Side-chain replacements in a nanobody against an EfeO-type cupredoxin-like protein

The target was an EfeO-type cupredoxin-like domain-containing protein from Gammaproteobacteria.

Target sequence: MKKFITQIMLMTALVFSFATSAATPTQNADGVVEIYLEQHGGYFSAKDTLASLKPGKYQFIITNKAGKLVGFQLQNFTTHEALDMFPIEPGKTLRSDVVEVTAEGVRFRCPINPTPWYDMDVIKAG

Starting nanobody (VHH), numbered sequentially along the chain: QVQLQESGGGLVQAGGSLRLSCAASGYTSSTLFTGWYRQAPGKEREFVAAITPDGVTDYADSVKGRFTISRDNAKNTVYLQMNSLKPEDTAVYYCAAFTKPRGKAYLYWGQGTQVTVSS

The two are predicted to dock like this:
Amino acid sequence: MKKFITQIMLMTALVFSFATSAATPTQNADGVVEIYLEQHGGYFSAKDTLASLKPGKYQFIITNKAGKLVGFQLQNFTTHEALDMFPIEPGKTLRSDVVEVTAEGVRFRCPINPTPWYDMDVIKAG
Amino acid sequence: QVQLQESGGGLVQAGGSLRLSCAASGYTSSTLFTGWYRQAPGKEREFVAAITPDGVTDYADSVKGRFTISRDNAKNTVYLQMNSLKPEDTAVYYCAAFTKPRGKAYLYWGQGTQVTVSS
Repeated sequence: MKKFITQIMLMTALVFSFATSAATPTQNADGVVEIYLEQHGGYFSAKDTLASLKPGKYQFIITNKAGKLVGFQLQNFTTHEALDMFPIEPGKTLRSDVVEVTAEGVRFRCPINPTPWYDMDVIKAG
Repeated sequence: QVQLQESGGGLVQAGGSLRLSCAASGYTSSTLFTGWYRQAPGKEREFVAAITPDGVTDYADSVKGRFTISRDNAKNTVYLQMNSLKPEDTAVYYCAAFTKPRGKAYLYWGQGTQVTVSS
């Protein structure tokens, strides 16, 4: 009585393991959610997951990791109202104004040599 | 209120040069950066060059080495020196000013100046 164990199923399961998501951003002591971004000269990366965000007060903190001038432009996603905008010199970290984010959402990009818009989905408050 | 006025466009032979000017009024102390953008017929507006008040610049890859952006603070004017012009540089050139008076960000555009490069 000999049963061969099918190792392929176990190997397949191991291949599907481990996409580690970044943490969801949390409020600081002032009730402001801090969003940390890096600008690499053609794209942004986020420290935390930028999904399932709630309406509230936000501040963006952008570090220029490129060896050239970059920028940050923040708009209301629905209305395109300007919320903040500034250039960031090489190696600098700058903070946006504290902005109110609503269910209309926000979007950001580099405005100098434009990147695509990064849309931030905002869920309905429960 | 901010107004931008481009000048210096025209018709030029390939290999030639032009200098564009963007004269600004009404906002000089609140400018974050000034840029040149261009739009050819049937195409999207594209980035050409930008400069900060501190003189830090950036250029599109397609113009790097041929175009130079500069500024004259006394005249509130930004320039685009365009050398070694190619037919592909034919477009309407716009200047744009990115400002933050009283903490609110605004984007202002000039009306554009036509640059035509003949082969």

All structures and effects on binding were predicted by computer, and none was measured.

F33I/D58L gave a much worse predicted binder than the starting design, the initial parent sequence. In the binder, F33 of CDR1 had rested against target P87 and I112, while D58 of CDR2 had grazed target K68, L69 and N113. The variant could not be placed reliably on the target, so its contacts were unknown, and the pair alone did not show which replacement mattered.

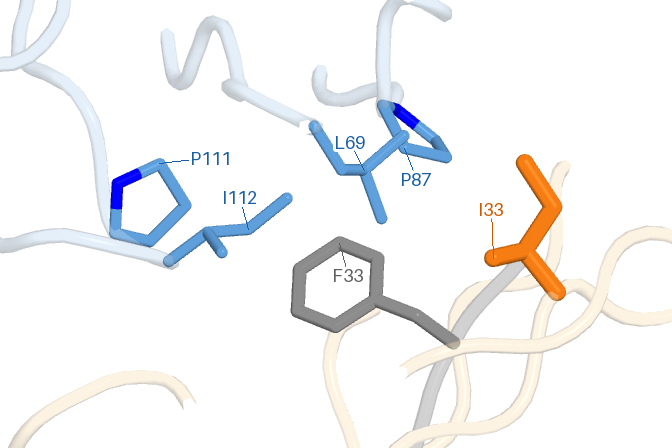
F33I near target L69, P87, P111 and I112, with the old side chain gray, the new one orange and target residues blue. Each close-up shows one of several predicted models, with close polar atoms joined by dashes; a bond that most other predictions lack is treated as absent in the text.

The V56A variant performed on par with the parent sequence in the prediction and was not kept. In CDR2, valine had touched target L69 and E89, whereas alanine reached only E89. Elsewhere, binder L32 gained contact with target M85 and binder D58 formed a salt bridge with target K68, possibly offsetting the loss.

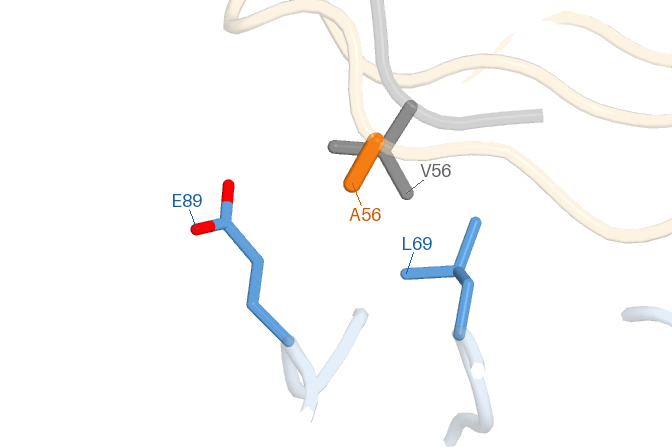
V56A beside target L69 and E89.

Against the parent sequence, A50M/T57W lost heavily on predicted affinity. Both CDR2 residues had made only glancing contact, A50 with target I112 and T57 with target L69. No dependable complex emerged, perhaps because light contact does not always mean room for a larger side chain.

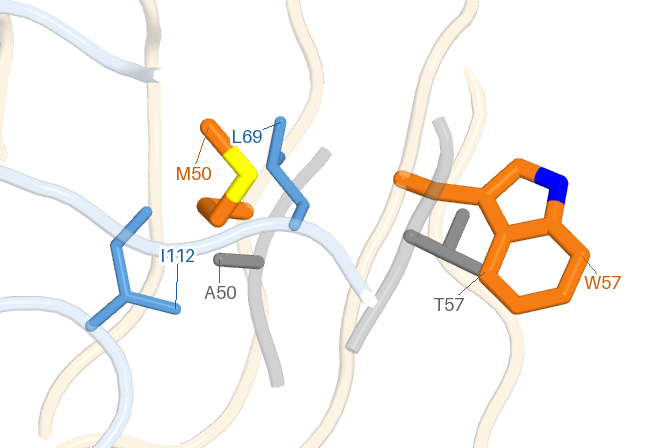
A50M/T57W with target L69 and I112.

Binding was modelled for F33R, which hurt it badly and left the binder's position uncertain. This single replacement put a flexible, charged chain where a ring had covered target P87 and I112. Such a nonpolar surface probably could not repay the cost of drawing a charge out of water.

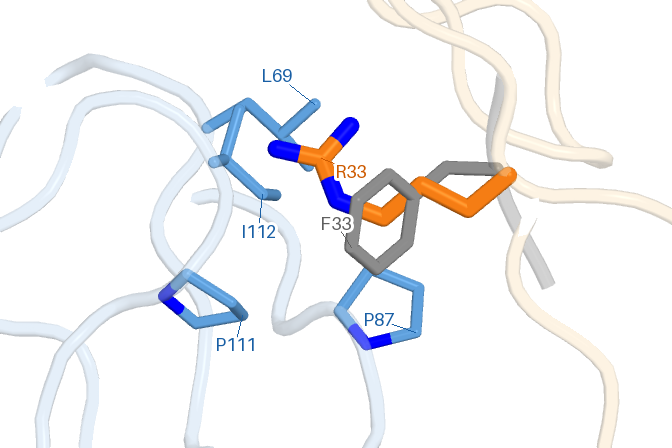
F33R overlaid on the parent pose, near target L69, P87, P111 and I112.

Once D58Y was made, the predicted interaction was severely undermined, with no trustworthy binding geometry. The binder's aspartate had only brushed target K68, L69 and N113, but its small size and its negative charge near the lysine may both have suited that spot.

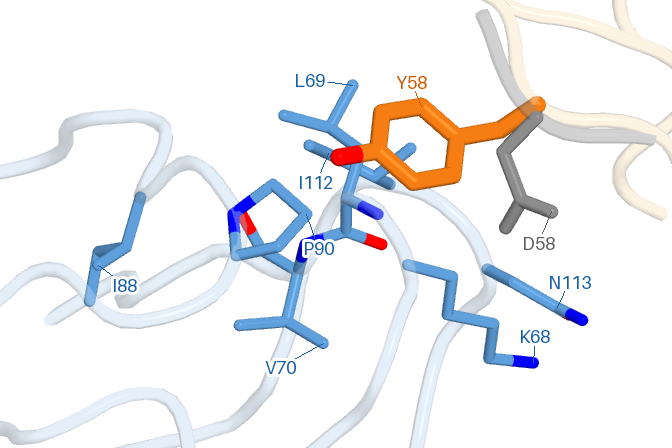
D58Y overlaid on the parent pose, with target residues including K68, L69 and N113.

L32Y/G103N in the binder was expected to lower affinity sharply. L32 in CDR1 had leaned on target P87, and G103 in CDR3 had skimmed target D97. Added bulk or lost glycine flexibility could have been responsible, but the modelled complex was too uncertain to tell.

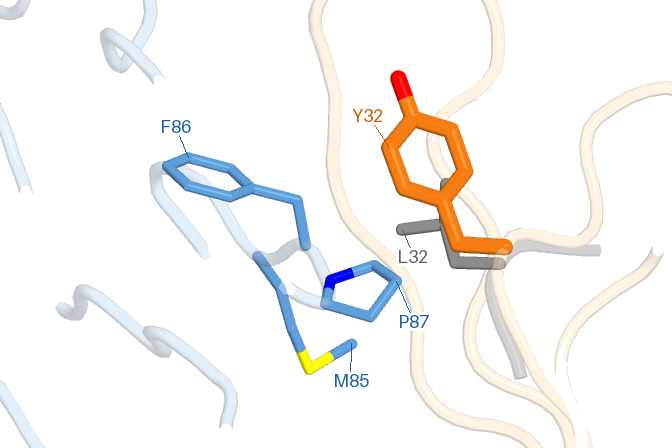
L32Y beside target M85, F86 and P87.

A50Y/V56K made a far worse predicted binder, with no settled position on the target. Lysine might seem a good partner for target E89, which binder V56 had touched along with target L69. Any such benefit may have been outweighed by crowding, since tyrosine also replaced a small alanine beside target I112.

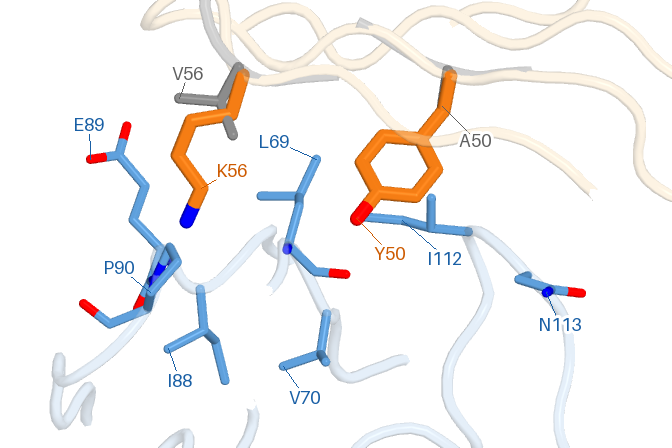
A50Y/V56K overlaid on the parent pose, with target residues including L69, E89 and I112.

The F33D/D54N variant was predicted to perform far worse than the parent sequence and could not be reliably positioned. D54N removed a CDR2 negative charge close to target E89, in principle easing repulsion. F33D, however, traded the ring against target P87 and I112 for a charge, the likelier cause given the result with F33R.

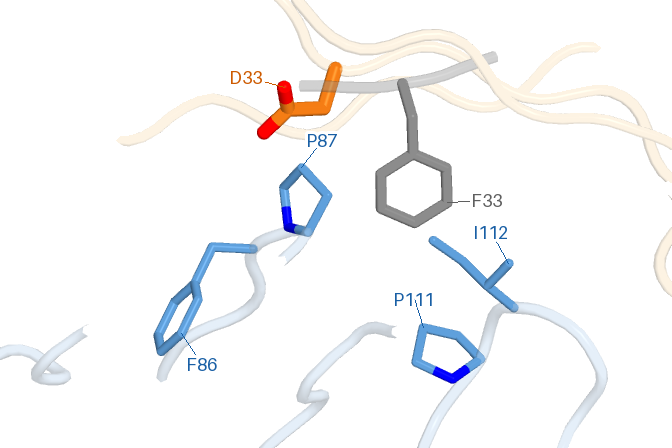
F33D near target F86, P87, P111 and I112.

L32G/D54E lost to the parent sequence by a wide margin on computed affinity, and its contacts could not be assigned. Glycine removed the binder side chain that had met target P87, while glutamate preserved the negative charge near target E89. Their effects could not be separated.

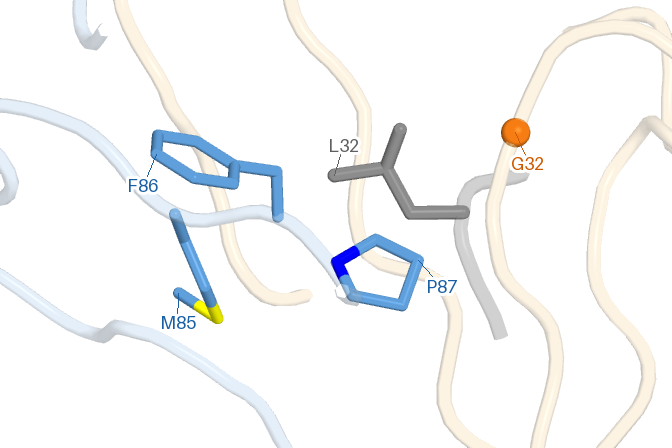
L32G beside target M85, F86 and P87.

Binding was computed for L107V, which helped it. Leucine at this CDR3 position had made no consistent target contact, but valine settled against target M85, and binder L32 also gained contact with that methionine. The shorter, branched side chain may have allowed a closer nonpolar fit along the target strand. This variant became the parent sequence.

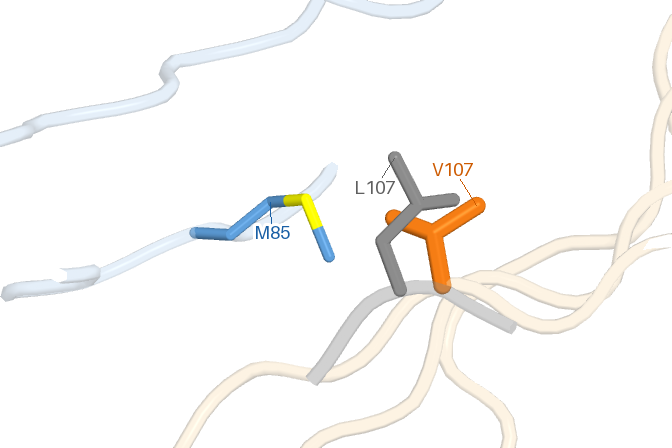
L107V beside target M85.

With L32F in the new parent sequence, the predicted interaction was weakened. Phenylalanine kept leucine's contacts with target M85 and P87 and added target F86, but binder T52 lost contact with P87. The larger ring may have gained its extra contact at the expense of the CDR2 fit.

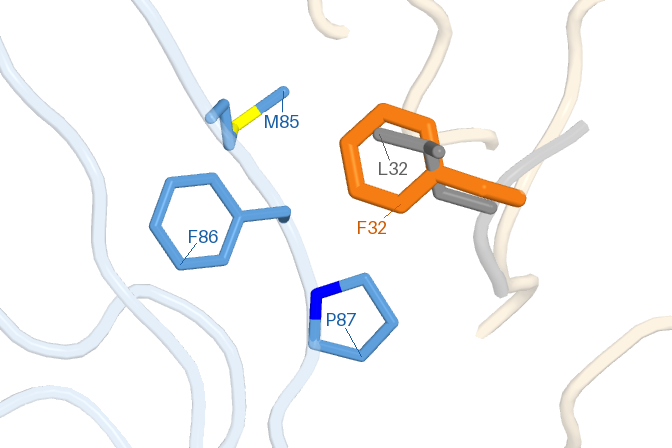
L32F beside target M85, F86 and P87.

A50L in the binder was expected to reduce affinity greatly and yielded no credible complex. Alanine had only just reached target I112. Tested alone, this replacement supported the inference that position 50 had little spare room, in keeping with the paired methionine and tyrosine variants.

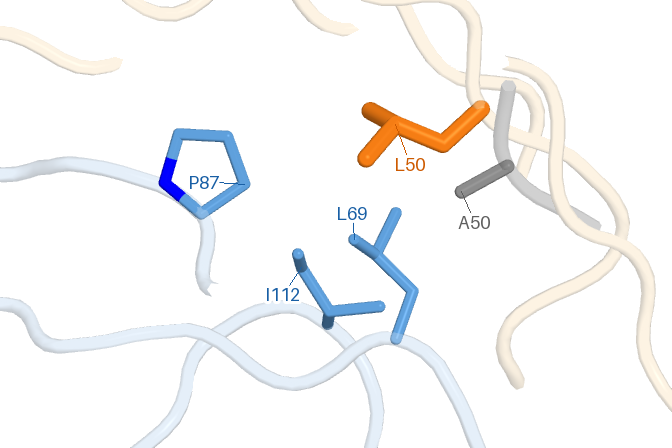
A50L near target L69, P87 and I112.

V56H produced a much poorer predicted binder whose placement was unresolved. Valine had lain against target L69 and E89. Since alanine had been tolerated and the lysine-containing variant had not, this position appeared to prefer a small nonpolar side chain.

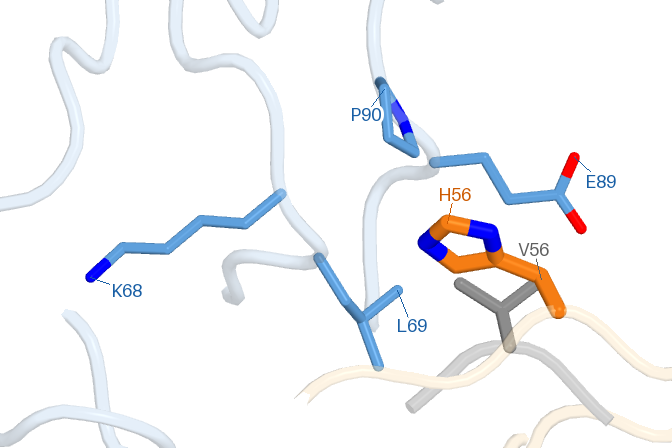
V56H near target K68, L69, E89 and P90.

The F33Y variant performed far worse than the parent sequence in the model, leaving no clear binding arrangement. Phenylalanine had nestled among target P87, P111 and I112. Tyrosine adds only a hydroxyl, so this nonpolar patch probably lacked either the space or a hydrogen-bond partner for it.

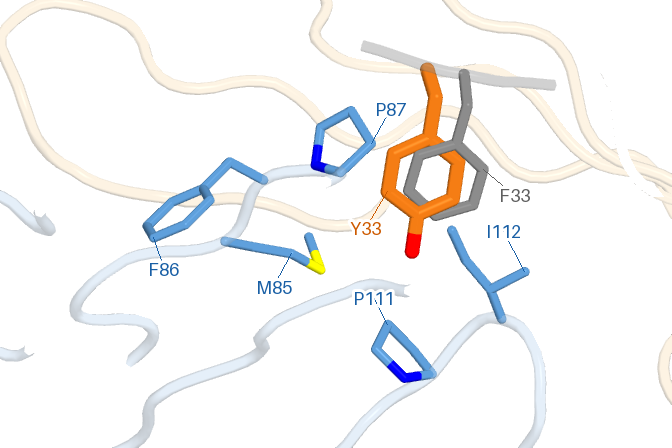
F33Y with target residues including P87, P111 and I112.

Against the parent sequence, P101I/A105P won decisively on predicted affinity. In CDR3, A105 had touched only target M85, whereas proline spread across target A82, L83, D84 and M85. Its ring offers more nonpolar surface and may have stiffened the loop. Position 101 made no lasting target contact before or after, so the contacts pointed toward A105P, although neither replacement was tested alone. Both were carried into the new parent sequence.

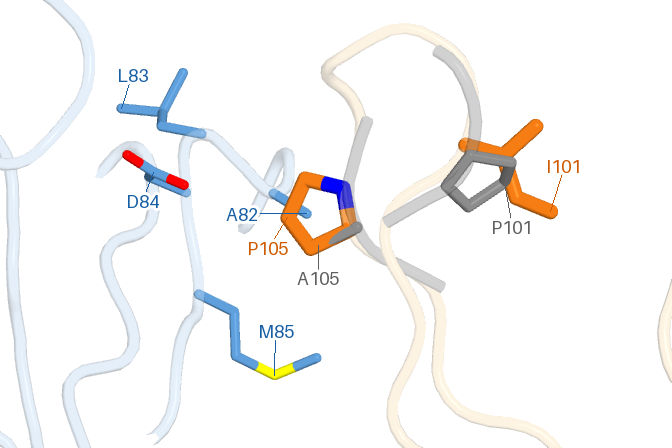
P101I/A105P with target A82, L83, D84 and M85.

When T52S/T99Y was evaluated, it hurt predicted binding severely. T52 in CDR2 had bridged target L69 and P87, but serine, lacking the methyl group, held only L69. In CDR3, position 99 grazed target M85 with either side chain. Binder D58 gained a salt bridge with target K68, which did not rescue the variant. The lost P87 contact echoed L32F, though an effect of T99Y could not be excluded.

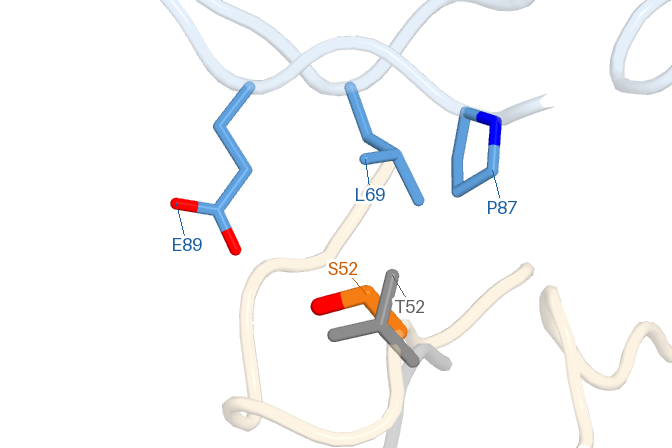
T52S near target L69, P87 and E89.

Once D58Y was made in this parent sequence, the predicted interaction was again badly undermined, and the binder could not be placed with any certainty. Aspartate had been lying against target K68, and the CDR3 replacements apparently did not make up for exchanging it for a bulky, neutral ring.

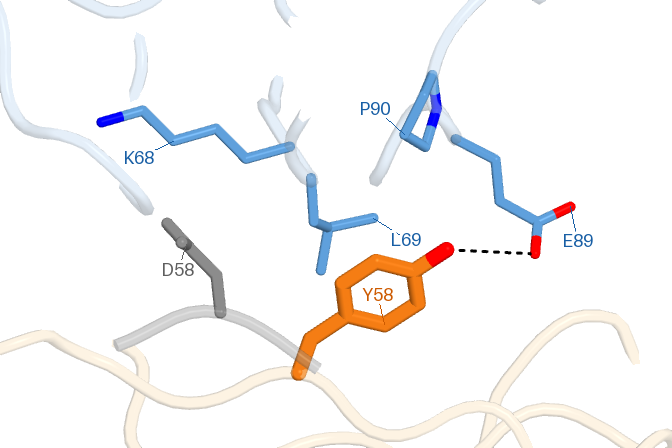
D58Y near target K68, L69, E89 and P90.

The best design overall was P101I/A105P/L107V, which had a confidently modelled interface and far better predicted binding than the start.

Final sequence: QVQLQESGGGLVQAGGSLRLSCAASGYTSSTLFTGWYRQAPGKEREFVAAITPDGVTDYADSVKGRFTISRDNAKNTVYLQMNSLKPEDTAVYYCAAFTKIRGKPYVYWGQGTQVTVSS

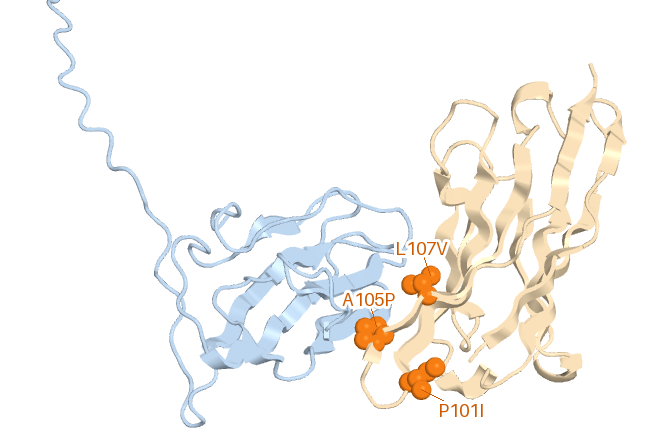
The final complex, with the target pale blue, the binder pale orange and the side chains of P101I/A105P/L107V as orange spheres.

The predictions favored a close nonpolar fit around target M85, P87 and I112. Binder L32, F98, P105 and V107 surrounded M85, with the compact proline, introduced alongside I101, extending along the target strand. Binder F33 covered target P87, P111 and I112, and no replacement tried could stand in for it. From the framework, F47 met target I112 and N113 and Y37 hydrogen-bonded to the I112 backbone. Binder K100 formed salt bridges with target D84 and D97, and binder K104 with target E81, although these lysines, Y37, F47 and F98 were never varied.

In CDR2, the predictions favored small side chains: alanine at 50, threonine at 52, valine or alanine at 56, and aspartate at 58 beside target K68. They argued against extra bulk at binder positions 32, 50, 56 and 58, against a charge or hydroxyl at 33, and against variants that gave up the contact between binder T52 and target P87.